The binder covered a patch of an SRPBCC family protein from Actinomycetes where several strands lie beside helices. The strands offered exposed backbone and a mix of polar and hydrophobic side chains, while the helical side was rich in arginine. The binder itself was a helical minibinder of 73 residues.

Target sequence: MATARHLTRAGRPCPAGSRRTPGGRGGGLCDAEPVSDTSVRSHEESIVVLAPAQAVYDVVSDVPRTGEWSPVCRSCRWDDEATAGQVGAWFTGRNEWADRVWETRSQVAVADRGREFAWVVGGTLVRWGFRLAPADRGTSLTESWEFLPAGIARFRERHGDRADEHILDRTRQALDGIPKTLAAIKRIVEGGGRGDRQPGP

Starting binder sequence: GMSNDEIQEVFEKVEDEANDSSEDIKEVLEKVLKKFGHDSPDDPIYKFAMKSLLEDKISIFDVLFAVKEILMQ

Folding the sequences together gives this model.
Amino acid sequence: MATARHLTRAGRPCPAGSRRTPGGRGGGLCDAEPVSDTSVRSHEESIVVLAPAQAVYDVVSDVPRTGEWSPVCRSCRWDDEATAGQVGAWFTGRNEWADRVWETRSQVAVADRGREFAWVVGGTLVRWGFRLAPADRGTSLTESWEFLPAGIARFRERHGDRADEHILDRTRQALDGIPKTLAAIKRIVEGGGRGDRQPGP
Amino acid sequence: GMSNDEIQEVFEKVEDEANDSSEDIKEVLEKVLKKFGHDSPDDPIYKFAMKSLLEDKISIFDVLFAVKEILMQ
């Protein structure tokens, strides 16, 4: 059954990547865009971590520890330990989802201690990042993800007729993974394992 | 066959494509081995490469580098 709400005209919906009709029931066909295969291309979520921003930063920027919080990455390593944590450094992750195992190299794009740590898969394809901001009792930690235009184009080139399926799969993994990642980081930082808890006075 | 320079160029493209993510690492390796005529399971290069990737858990990037060096003899 085709949906009655499927809108085909190429107007770019500025406030909506969703389908719209001219005339305003939740949107319009505009010189805003086609919405054919467009879907969520970016997402972010936040959690409050009851710790100083520096402590949160030191955990989330410690790339070899990524497997402790990522629902996807099983192991990560700096390609060159001498560059660890620096802008421009590359690291390799071994990832697993369902029955697929794949590996990515990512380049650190931002390493602003206590404020932001961000990287780009393949240097151009998918941007991930952690941003830190003050909260009333600790740090607001935001994880962001963006499937960049170059990444979309590469998936289309590589997968042809199946590209939308692969793009959607990656998008679902990212959206599902962000809250799990944030919750895990919160537990790690606030709990610190057995010996890592910050003692009270 | 191909010169070492041509092999280098092919592997630079394969490494860029592997870094595009999402493809299963076994599928990436099988595609490159097929390109060079080493896709038979009985082939010694196939066996070496698949063992390295799957049993020894060596990264696809390091396996591709090793295969490239074998081909460039």

Every structure and every effect on binding described here came from computation, with no experiment behind it.

At the start, the binder's first helix and the following loop placed E17, D20 and E23 against target R154 and R158. Binder I25 paired its backbone with that of target V101, and I60 and F61 in the fourth helix rested on the strands around target E103.

The first candidate combined E to R at position 23 with K to L at position 57, and its predicted binding was far inferior to that of the starting design. Both are loop positions: E23 had formed a salt bridge with target R158, and K57 had leaned on target R94. The variant could not be placed reliably on the target. Repulsion between arginines is a plausible cause, but the two mutations were not tested apart.

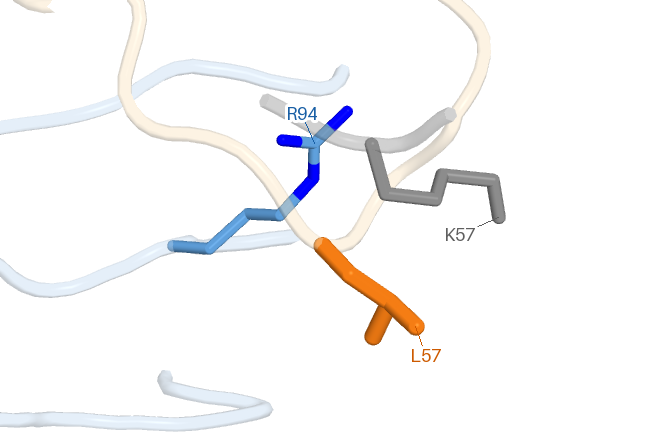
K to L at position 57 is overlaid on the earlier pose near target R94, with the old side chain gray, the new one orange and the target residue blue. The close-ups each come from a single predicted structure, whose polar contacts are dashed; the description keeps to bonds found in a majority of the models.

The binder bearing D to W at position 20 was predicted to engage the target far less tightly than the starting design. From the end of the first helix, D20 had lain against target L125 and made a salt bridge with R154. No dependable binding mode emerged with tryptophan, so I can only infer that the indole was too bulky for this spot.

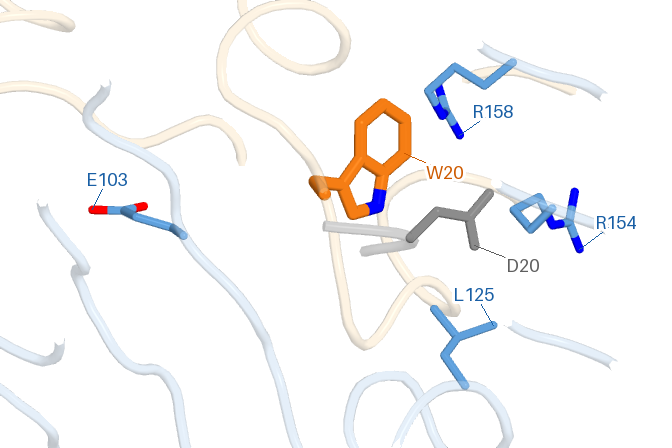
D to W at position 20 is overlaid on the earlier pose among target E103, L125, R154 and R158.

Once A to L at position 18 and S to A at position 21 were introduced, the modelled interaction stayed about the same. In the first helix, A18 had grazed target E103, and leucine only grazed E103 and T104. In the loop, S21 had no lasting partner, and alanine just brushed target H159 and R170. Neither mutation was kept.

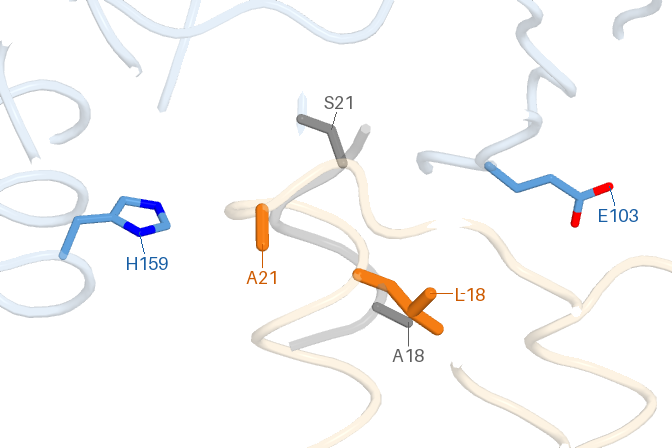
A to L at position 18 and S to A at position 21 appear near target E103 and H159, with the old binder overlaid on the new pose.

With S to V at position 22 and S to Y at position 59, predicted engagement remained roughly steady. V22 traded a side-chain hydrogen bond to target R170 for packing against F155, H159 and H166. Where S59 had hardly reached the strands, tyrosine spread over target R77, T92, R94 and E103 and hydrogen-bonded to S75 and the C76 backbone. However, binder F61 came away from target E103 and T104. The gains and losses may have cancelled, and the starting design stayed.

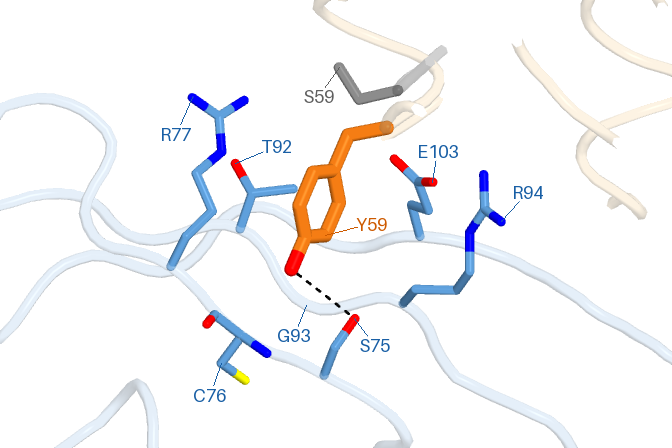
S to Y at position 59 is shown with target S75, C76, R77, T92, R94 and E103.

The candidate with F to E at position 61 underperformed the starting design in computed binding. The phenyl ring had covered target T92, E103, T104 and R105, whereas glutamate only skimmed E103. Binder N19 and D24 also lost their hydrogen bonds to the target backbone. Presumably a flat ring suited this surface better than a carboxylate placed beside another carboxylate.

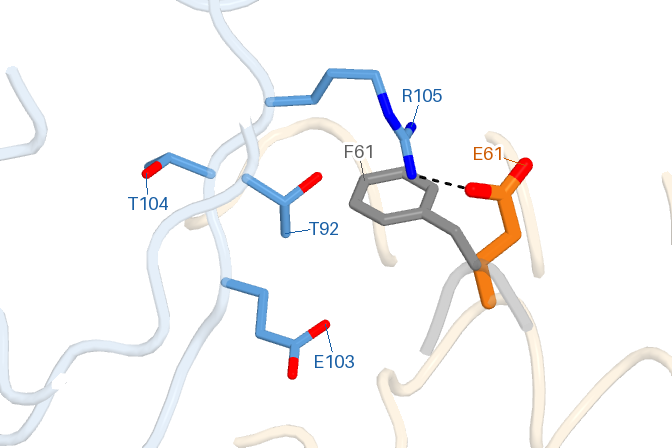
F to E at position 61 is shown against target T92, E103, T104 and R105.

Changing S to A at position 59 gave a weaker predicted binder than the starting design. Serine had made glancing contact with target R77, R94 and E103, and alanine did likewise with T92 and E103. Farther off, binder E17 slipped from target R158, and binder D24 from target R100. The local contacts did not explain the loss.

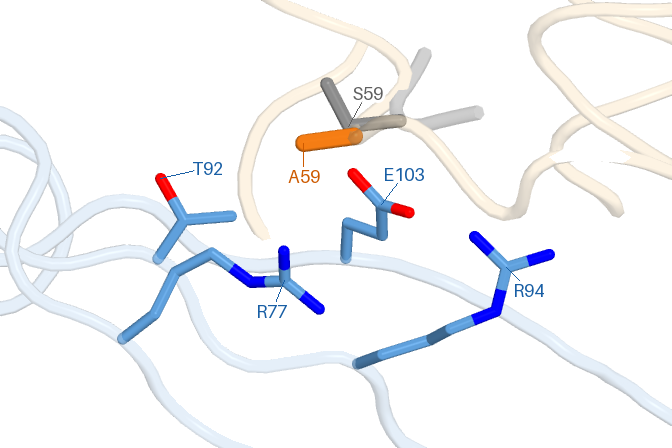
S to A at position 59 is shown near target R77, T92, R94 and E103.

Set against the starting design, the candidate with D to I at position 24 and K to Y at position 57 was inferior in modelled binding. In the loop, I24 still lay on target R100 but could not replace the aspartate's hydrogen bond to the V101 backbone. Y57 met target R94 as lysine had. The salt bridge from binder D20 to target R154 also disappeared, and neither mutation can be blamed alone.

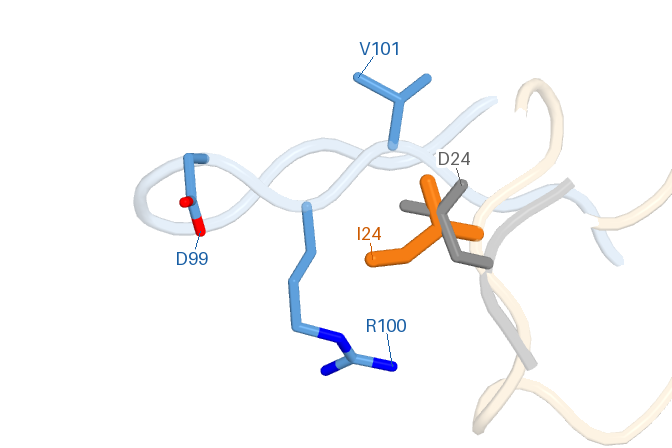
D to I at position 24 is shown beside target D99, R100 and V101.

The binder carrying S to I at position 21 was expected to hold the target less tightly than the starting design. This previously unengaged position now packed against target T104, F155 and R170, with a backbone hydrogen bond to R170. Yet binder D20 lost its salt bridge to target R154, and binder D24 left target R100. Accommodating the branched side chain apparently cost its neighbours more than it added.

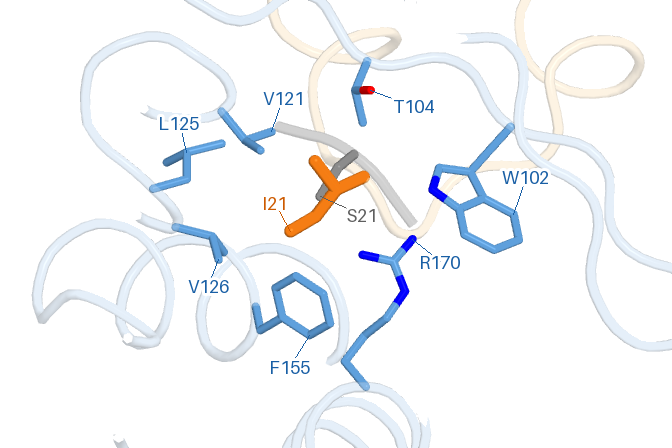
S to I at position 21 is shown among target W102, T104, L125, F155 and R170.

After E to G at position 23, the predicted interaction weakened. Glycine gave up the salt bridge to target R158 and only brushed R100, V101 and W102, while binder D20 again parted from target R154. This single mutation suggested that the acid at position 23 was useful, although a more flexible loop could also have contributed.

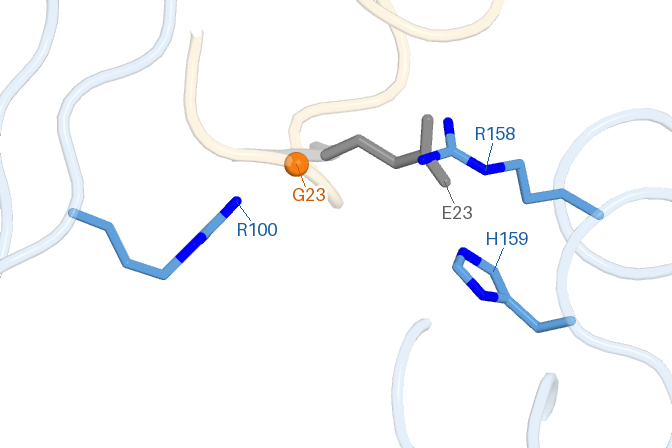
E to G at position 23 is shown with target R100, R158 and H159.

With E to D at position 17, modelled engagement grew stronger, and this candidate became the best design so far. Glutamate had merely rested against target R158. Aspartate kept that packing, formed salt bridges with both R154 and R158, and added a backbone hydrogen bond to R158. Binder D20 left target R154 and picked up F155 and H159. Since the charge was unchanged, the gain probably came from where the shorter side chain held its carboxylate.

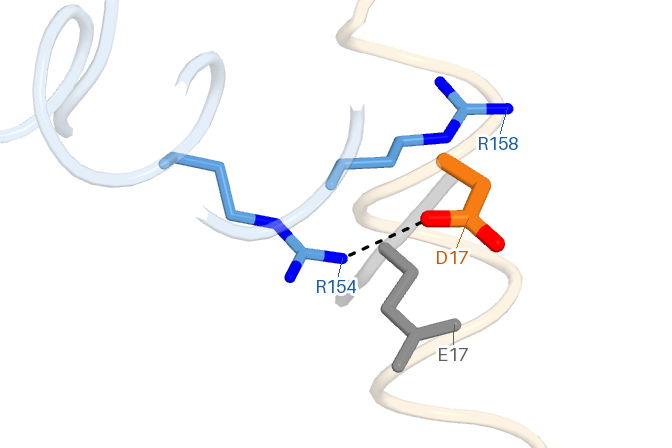
E to D at position 17 is shown with target R154 and R158.

Built on that design, the candidate with D to F at position 24 and F to K at position 61 fell far short of it in predicted binding. It removed both the group that hydrogen-bonded to the target V101 backbone and the ring that covered the strands, and no trustworthy pose was found. The earlier glutamate result made position 61 a suspect, but the pair could not be disentangled.

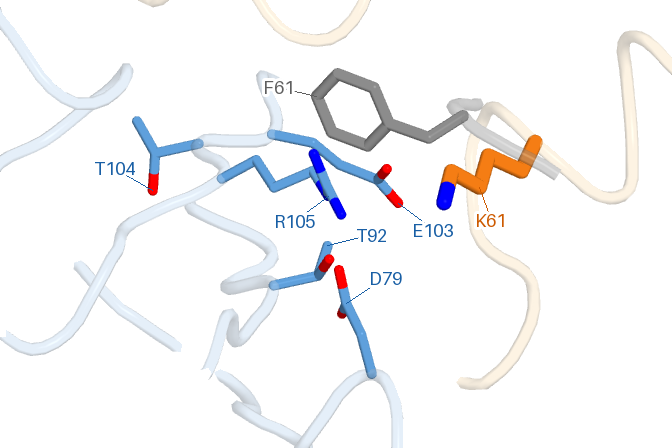
F to K at position 61 is shown with target D79, T92, E103, T104 and R105.

The candidate with D to L at position 20 and I to P at position 25 was a stronger predicted binder than the best design so far. D20 had by now been making salt bridges with target R158 and R170. Leucine instead nestled among target L125, F147, R154 and F155, keeping the backbone hydrogen bond to R170. At the start of the second helix, proline, which has no amide hydrogen, lost the backbone pairing with target V101 and most of the isoleucine's packing. The binder shifted, and its K13 gained a salt bridge with target E157. Hydrophobic burial of the leucine is an attractive explanation, though neither mutation was isolated. Both were carried forward with D17.

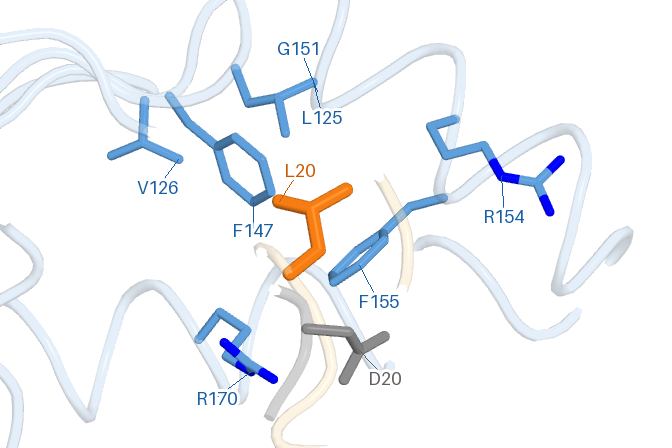
D to L at position 20 appears among target L125, F147, R154, F155 and R170, with the old binder overlaid on the new pose.

Compared with this triple mutant, the candidate adding E to I at position 15 and S to G at position 22 was essentially indistinguishable in computed binding. Position 15, in the first helix, stayed out of the interface with either residue. Glycine exchanged the serine's packing on target W102 for a backbone hydrogen bond to R100, seemingly an even trade. Neither mutation was retained.

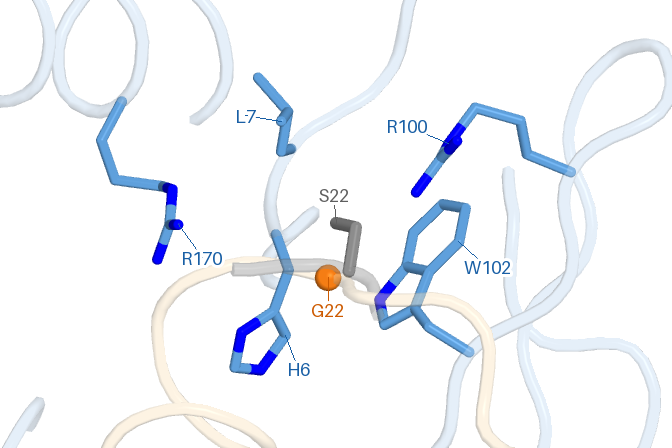
S to G at position 22 is shown with target H6, L7, R100, W102 and R170.

The binder bearing E to Y at position 9 and L to I at position 20 was predicted to engage the target less tightly than the best design so far. Position 9, in the first helix, had no persistent target contact before or after. Isoleucine still met target L125, R154 and F155 but missed F147, the pose moved, and binder D62 lost a salt bridge to target R105. Branching closer to the backbone may have fitted less well, though an indirect effect of the tyrosine remained possible.

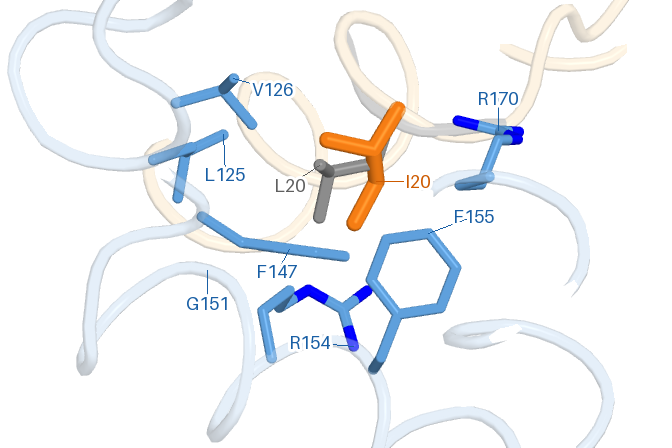
L to I at position 20 is shown among target L125, F147, R154, F155 and R170.

Once K to E at position 13 was introduced, the modelled interaction weakened. This first-helix lysine had packed against target R154, despite their like charges, while forming a salt bridge with E157. Glutamate scarcely reached R154. Binder D16 took up that arginine, but D17 lost it, and binder S21 and E23 both let go of target R158. Removing an apparent repulsion seems to have unsettled the wider charge network.

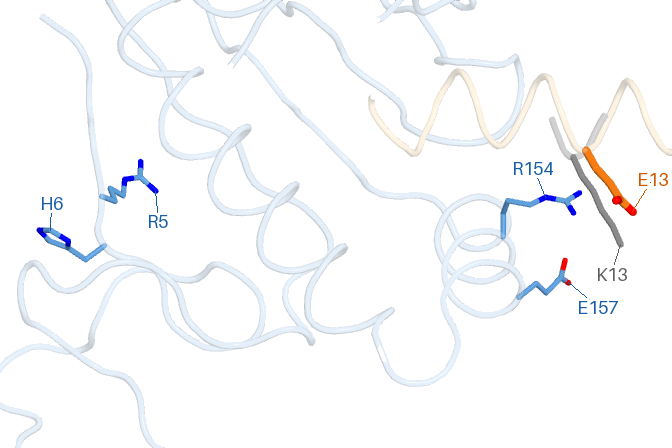
K to E at position 13 is shown with target R5, H6, R154 and E157.

The candidate with D to M at position 24 was about equal to the best design so far in predicted binding. In this pose the aspartate only grazed target V101, so there was probably little to lose. Methionine lay against target R100 without evident benefit and was not kept.

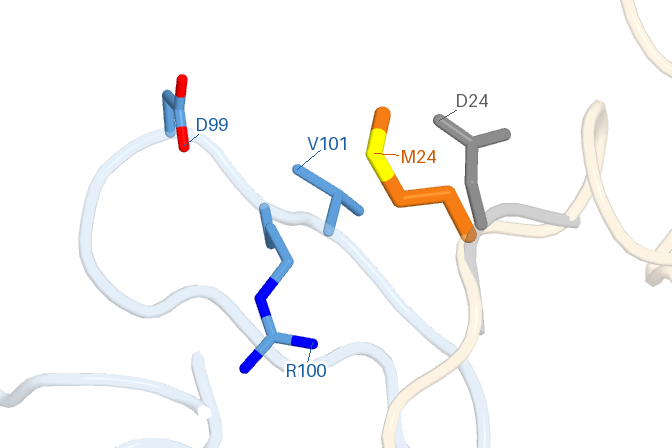
D to M at position 24 is shown beside target D99, R100 and V101.

The best design overall carried E to D at position 17, D to L at position 20 and I to P at position 25. Its interface was modelled with confidence, and its predicted binding was far better than that of the starting design.

Final binder sequence: GMSNDEIQEVFEKVEDDANLSSEDPKEVLEKVLKKFGHDSPDDPIYKFAMKSLLEDKISIFDVLFAVKEILMQ

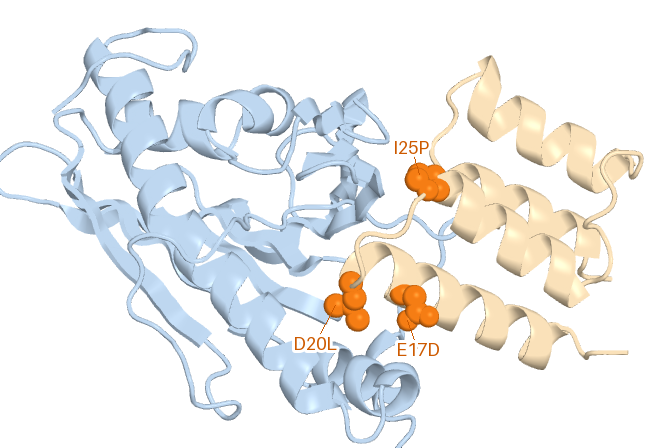
The whole final complex is shown with the target pale blue, the binder pale orange and the side chains that differ from the start as orange spheres.

Taken together, the predictions favored a binder that met the target's helical arginines with well-placed acids: aspartate at position 17 for R154 and R158, and glutamate at position 23 for R158, supported by lysine at position 13 opposite target E157. They favored leucine at position 20 against target L125, F147 and F155, at least alongside proline at position 25. On the strands, they favored keeping phenylalanine at position 61 over target E103, T104 and R105, flanked by the contacts of binder I60 and D62.

The models disfavored tryptophan and possibly isoleucine at position 20, a charged side chain at position 61, reversing the charge at position 13 and removing the acid at position 23. Isoleucine at position 21 and alanine at position 59 also fared worse. Larger side chains at positions 22, 24 and 59 brought no net predicted gain, so a new contact on this surface had to be weighed against those it displaced.